# Reshaping a minibinder against an MmyB-like ligand binding domain

The target was an MmyB-like transcription regulator ligand binding domain-containing protein from Streptosporangiales: MLESFVMTPALVVGRHTQIVGWNRLAVAVFGDFPSLPESRRTLSHLLFTETYLRELYRAGWERVAREHVGHLRVLFGRYRGDSGLAAHIGHLREVSADFARMWAEHPVARVRSRVYVLHHPVVGEMTLHGEMVKLPEESSCYGLDLFAAEPGSASEEALRKLASA

The starting binder had 66 residues and three helices: SIEKIIKKVVKVLADGESEEDLEKLLEVIDELEEMAEESKDPKDQKTLRKLIKVLERFYERHFKKQ

Folding the sequences together gives this model.
Amino acid sequence: MLESFVMTPALVVGRHTQIVGWNRLAVAVFGDFPSLPESRRTLSHLLFTETYLRELYRAGWERVAREHVGHLRVLFGRYRGDSGLAAHIGHLREVSADFARMWAEHPVARVRSRVYVLHHPVVGEMTLHGEMVKLPEESSCYGLDLFAAEPGSASEEALRKLASA
Amino acid sequence: SIEKIIKKVVKVLADGESEEDLEKLLEVIDELEEMAEESKDPKDQKTLRKLIKVLERFYERHFKKQ
Repeated sequence: MLESFVMTPALVVGRHTQIVGWNRLAVAVFGDFPSLPESRRTLSHLLFTETYLRELYRAGWERVAREHVGHLRVLFGRYRGDSGLAAHIGHLREVSADFARMWAEHPVARVRSRVYVLHHPVVGEMTLHGEMVKLPEESSCYGLDLFAAEPGSASEEALRKLASA
Repeated sequence: SIEKIIKKVVKVLADGESEEDLEKLLEVIDELEEMAEESKDPKDQKTLRKLIKVLERFYERHFKKQ
């Protein structure tokens, strides 16, 4: 069935991790982040100030959070003149003790290919393979995050159930 | 623009339910290939070709499932 070709949660992310684009499947998997005020609609806030991703990842949350902080360290070093990025990081350090602690650790930059074990509130456990594609520097966006299930797996079926809902 | 193309990608990857949506994905890949060929910035060319490869892998994975 051709519908299986397009069963991929996708997020478009800005330099300050703003979620500026998404599809319905990303919302079904990663929660109702579109309802958040724009100032909190960022990957950082989802990980550190909201509760949905903590429960979605459970034991895996700490690794994902540290990898995210490592990503911010890379961006901070690369975009030194970006006062908005500095403000974003400063804010997170003030409002999240976990973020402040992990930021002080100077974690290693994230590996691009990721495996995510999710404990979804509706469809249960599923494993997604993430990939981030950096967008051209001229773009107003920074990257495209894609998440795919192994073809023929129970995780693919779980995604199909979410897409059909 | 690349932003417009990316919005099409995001929509097709979730909302596609037919052969028509597969054709839209292939059209987006073609648009990205043209953009990469016309780009004069080697970093942008590399970025665009990586995006094309990612989309081709998603297409091939789902096609082989049939």

The site spanned the target's strand residues A10, V12, V20 to W22, V133 and L144, bordered by N23, the N-terminal segment and the loop from L135 to C141. The binder met it mainly through helices 1 and 3.

All structures and binding outcomes here were predicted by computer, not measured. Each candidate carried changes to the binder and was compared with the parent sequence, the best design up to that point.

1. K65A removed a positive charge in the binder's tail that sat near the target's R160. The predicted effect was neutral, and the parent sequence stayed. The alanine made no lasting contact, and the repulsion it relieved probably mattered little.

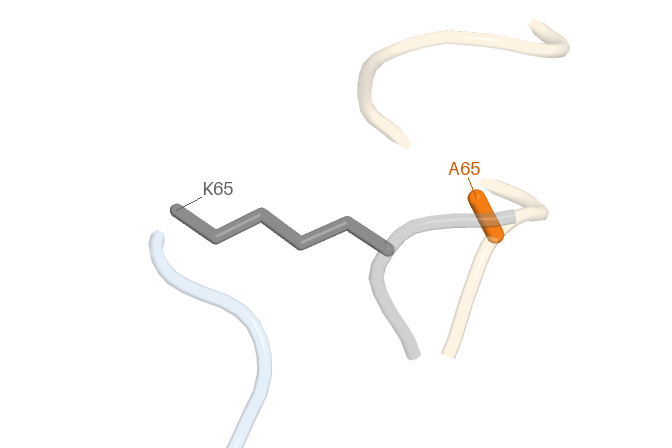
K65A, with the old side chain gray and the new one orange; target residues, blue in close-ups, are too distant to appear here. Only one of the repeated predictions is pictured each time, with dashes for its possible hydrogen bonds; the discussion ignores those that don't recur across predictions.

2. L48R replaced a helix 3 leucine that rested on the target's P136. The candidate was predicted to bind more weakly. It could not be placed reliably, perhaps because a long, charged side chain suited the nonpolar proline ring poorly.

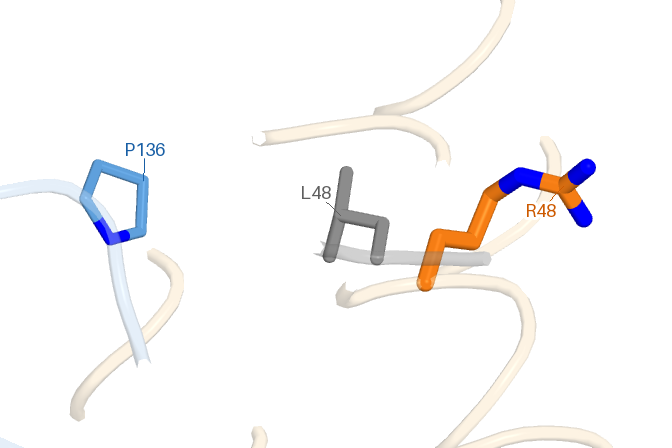
L48R beside the target's P136.

3. V9K, A14D, D44A and Q66L came together. V9 and Q66 had grazed the target's L144 and M1, respectively, A14 had rested on its N23, and D44 on its P136, near E138. The modelled interface deteriorated. No dependable pose emerged, so the loss could not be traced to one change.

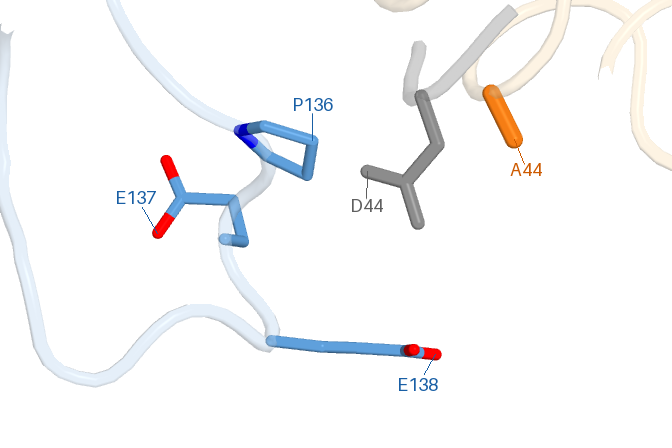
D44A with the target's P136, E137 and E138.

4. L51K and F58Y altered helix 3 contacts with the target's V133 and its T8, L146 and A148, while K65H and Q66E altered the tail near its R160 and M1. The predicted effect was negative. The pose was uncertain, though a lysine facing nonpolar V133 was one plausible cost.

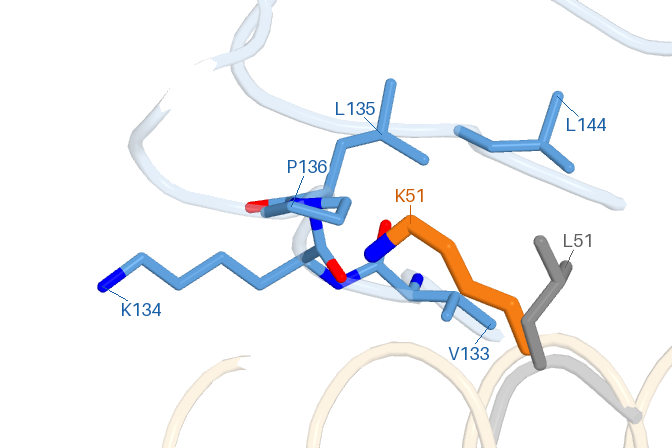
L51K among the target's V133, L135, P136 and L144.

5. L13V, Y59R, R61K and F63M were combined. L13 had shared a backbone hydrogen bond with the target's T8, R61 had met its P151, and F63 and, faintly, Y59 had touched its F5. This candidate was less likely to bind, by the model. Without a trustworthy pose, the cause remained open.

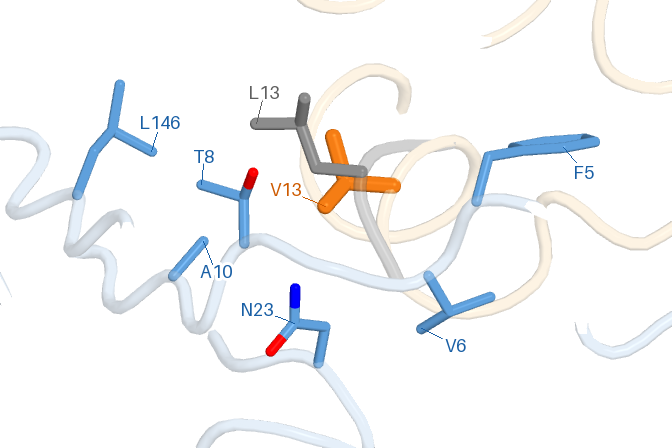
L13V near the target's F5, T8 and A10.

6. A14W, E19V, L22I and H62E replaced residues lying against the target's N23, L2, F5 and S4, respectively. Weaker binding was predicted. The new contacts were unresolved, but tryptophan may have been too bulky for the space alanine had occupied.

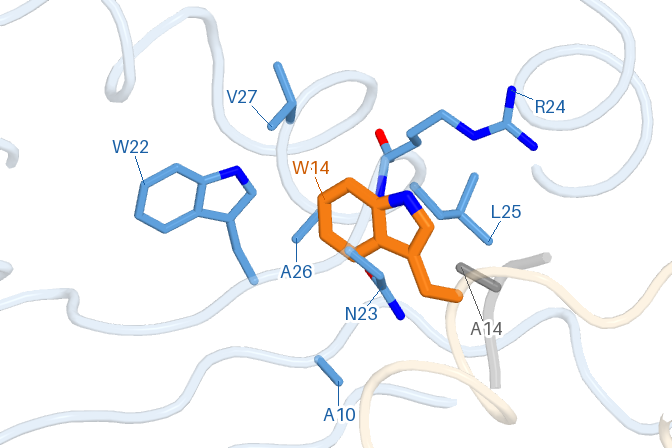
A14W beside the target's W22, N23 and R24.

7. E3V, K7F, D15Q and D44E came next. E3 had hydrogen-bonded to the target's S139 and S140, K7 had lacked a stable partner, D15 had brushed target V6, and D44 had met target P136. The modelled interface improved greatly, and this became the parent sequence. The binder shifted, with F7 settling on the target's V20 and G21, I2 reaching its L135 and I6 its L144. V3, Q15 and E44 made only light contact. Added nonpolar packing plausibly outweighed the lost hydrogen bonds, although no change was tested alone.

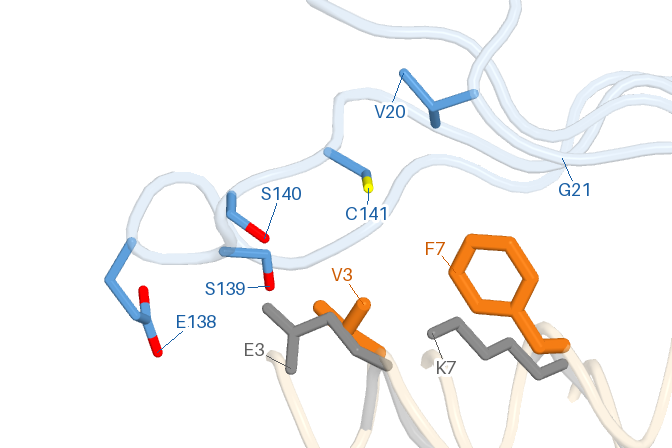
E3V and K7F with the target's V20, G21, S139 and S140.

8. L13P, D41E, K50H and R61H changed residues by the target's T8, E138, V133 and P151, respectively; R61 had also formed a salt bridge with target E156. The predicted effect was strongly negative. No reliable pose was found. Proline may have distorted helix 1, and the shorter, mostly neutral histidine would be a poor salt bridge partner.

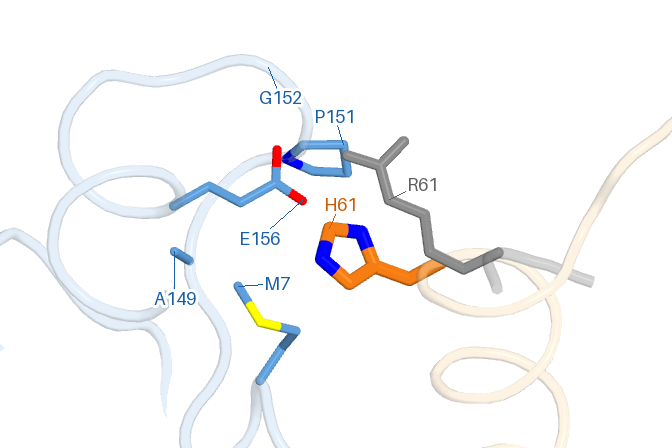
R61H near the target's P151 and E156.

9. F7Q, V10G, A14F and F58H were tried together. F7 had covered the target's V20 and G21, V10 its A10, W22 and N23, and A14 had met its N23 and R24, while F58 had skimmed its F5 and M7. The candidate was predicted to bind far more weakly. Its placement was unclear, but stripping two nonpolar contacts from helix 1 while enlarging position 14 could have spoiled the fit.

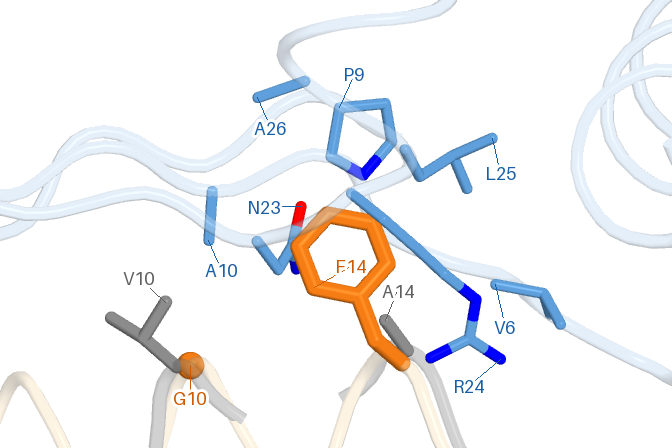
A14F and V10G with the target's A10, N23 and R24.

10. I2V, I6M, E17F and E44Y followed. I2 had leaned on the target's L135 and I6 on its V12, L135 and L144, while E17 had lightly touched its L2 and E3, and E44 its P136. The modelled interface deteriorated sharply. There was no credible pose from which to explain why.

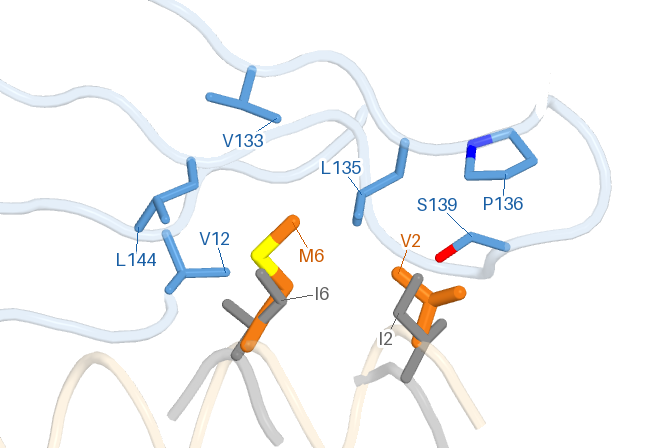
I6M and I2V with the target's V12, L135 and L144.

11. G16P replaced a binder loop glycine that just reached the target's S4. The predicted effect was negative. Proline held no stable contact, although binder H62 gained packing and a hydrogen bond with target V6. The loop may have needed glycine's backbone freedom.

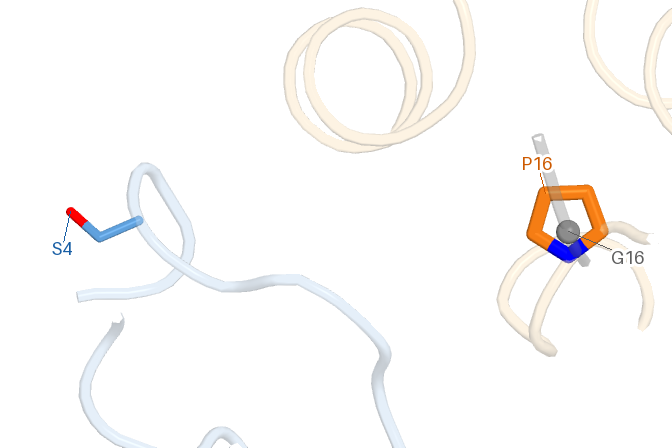
G16P beside the target's S4.

12. V10M lengthened the helix 1 residue seated on the target's A10, W22 and N23. Binding became less likely, by the model. Methionine kept those contacts and added the target's L11, V12, G21 and L144, but binder I2 lost target L135 and binder I6 lost target V12. The longer side chain apparently gained its contacts at its neighbours' expense.

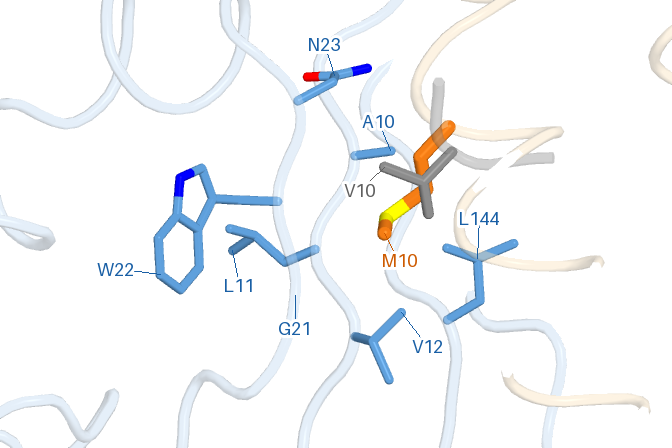
V10M among the target's A10, V12, W22 and L144.

13. T47S removed a methyl group from a helix 3 residue that hydrogen-bonded to the backbone of target K134. The candidate was predicted to bind more weakly. Serine lost that bond and only skimmed the area, while contacts elsewhere rearranged, with binder I2 and I6 each losing one. Threonine's branch may have helped seat the binder.

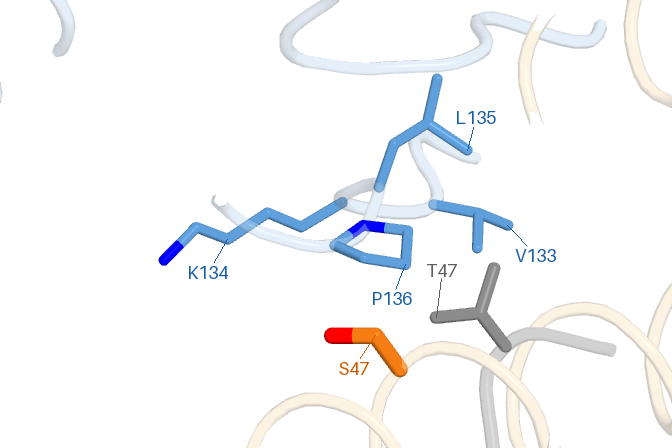
T47S alongside the target's V133 to P136.

14. A14I enlarged the alanine that lay on the target's N23 and hydrogen-bonded through its own backbone to target R24. The modelled interface deteriorated severely. No convincing pose remained. This single change suggested that position 14 had little room, consistent with the earlier losing candidates that carried aspartate, tryptophan or phenylalanine there.

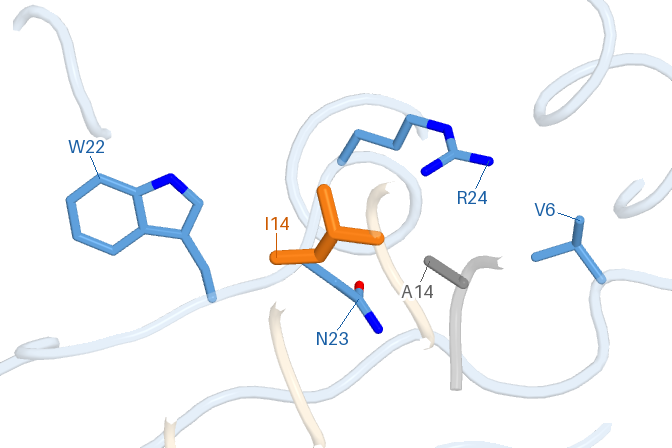
A14I with the target's V6, W22, N23 and R24.

15. V10M returned with E17D, H62V and F63E. V10 had sat on the target's A10, W22 and N23, E17 had brushed its L2 and E3, H62 had met its M7, and F63 had no regular partner. The predicted effect was strongly negative. Methionine spread as before, binder I2 and I6 lost packing, D17 grazed target R160, and V62 and E63 held no contact. Since V10M alone had cost less, the other changes probably added to the damage.

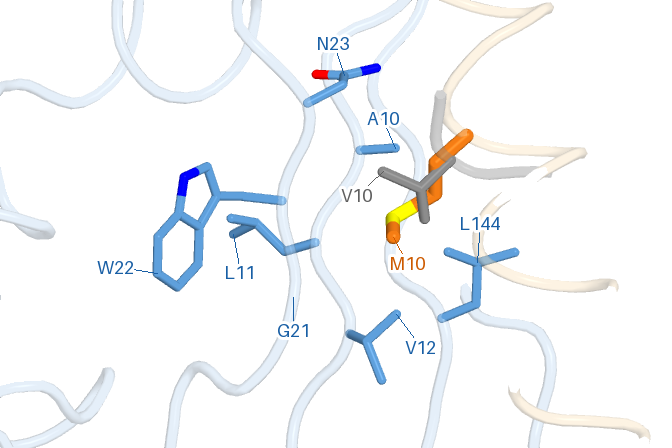
V10M against the target's A10, G21, W22 and N23.

16. I6A shortened a helix 1 side chain that touched the target's V12, L135 and L144. The candidate was predicted to bind much more tightly and became the parent sequence. Alanine retained only L144, but binder V9 now reached that residue too, and binder V10 gained the target's V12 and L144. Removing bulk seemingly let the helix settle more closely on the strands.

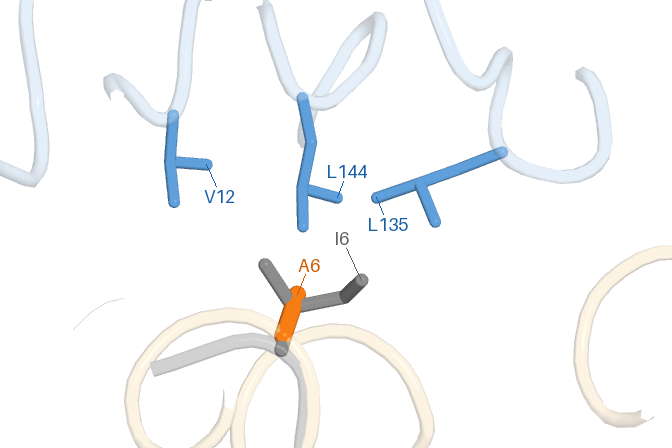
I6A with the target's V12, L135 and L144.

17. F7Y, V10I, K11R and A14P all lay in helix 1. F7 had covered the target's V12, V20 and G21, and V10 the patch around its A10 and W22. K11 had hydrogen-bonded to the backbone of target W22, and A14 had met target N23 and R24. Binding was far less likely, by the model. The pose moved: Y7 and P14 gained hydrogen bonds to the target's backbone, but R11 had no partner, and I10 and A6 lost target L144. Proline or extra bulk may have unseated the helix.

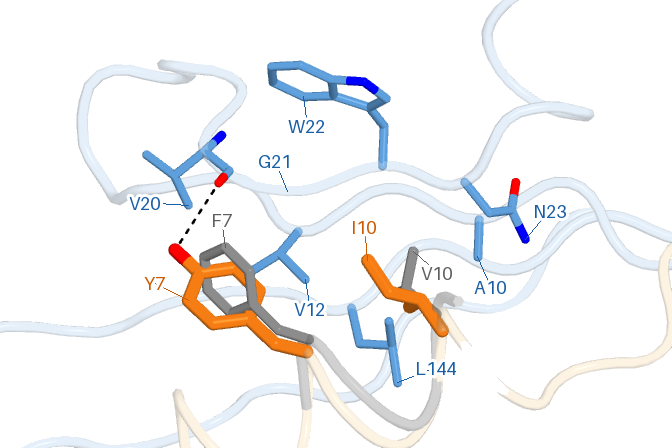
V10I and F7Y with the target's A10, V12, V20 and W22.

The best design was candidate 16, which carried E3V, I6A, K7F, D15Q and D44E and was predicted to bind far more tightly than the start: SIVKIAFKVVKVLAQGESEEDLEKLLEVIDELEEMAEESKDPKEQKTLRKLIKVLERFYERHFKKQ

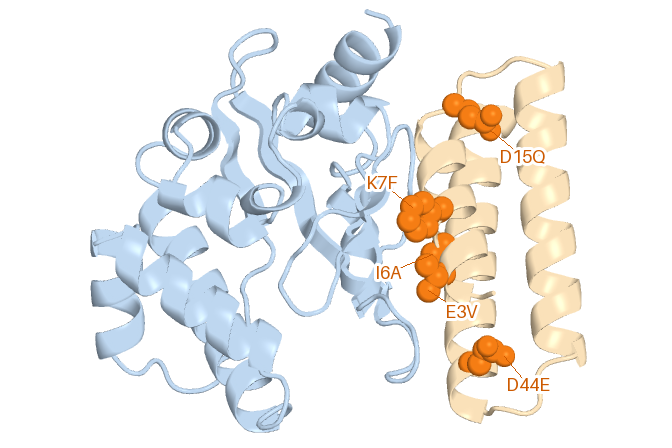
The final complex, with the target pale blue, the binder pale orange and side chains that differ from the start as orange spheres.

The predictions favored a close-fitting, largely nonpolar helix 1. That meant alanine at binder position 6 over the target's L144, valine at 10 among its A10, V12 and W22, and alanine at 14 against its N23. Phenylalanine at 7 covered the target's V20 and G21, and valine at 3 met its C141, though both arrived in a group of changes. Backbone hydrogen bonds from binder positions 10, 13 and 14, and a hydrogen bond from K11, completed this face.

On helix 3, the favored design kept threonine at 47, leucines at 48 and 51, and nonpolar V54 and F58 against the target's F5. Binder E17 and R61 formed salt bridges with the target's R160 and E156. Single changes argued against extra bulk at binder positions 6, 10 and 14, proline at 16, serine at 47 and arginine at 48. Overall, the predictions favored side chains that let the whole helix fit over those that collected more contacts for themselves.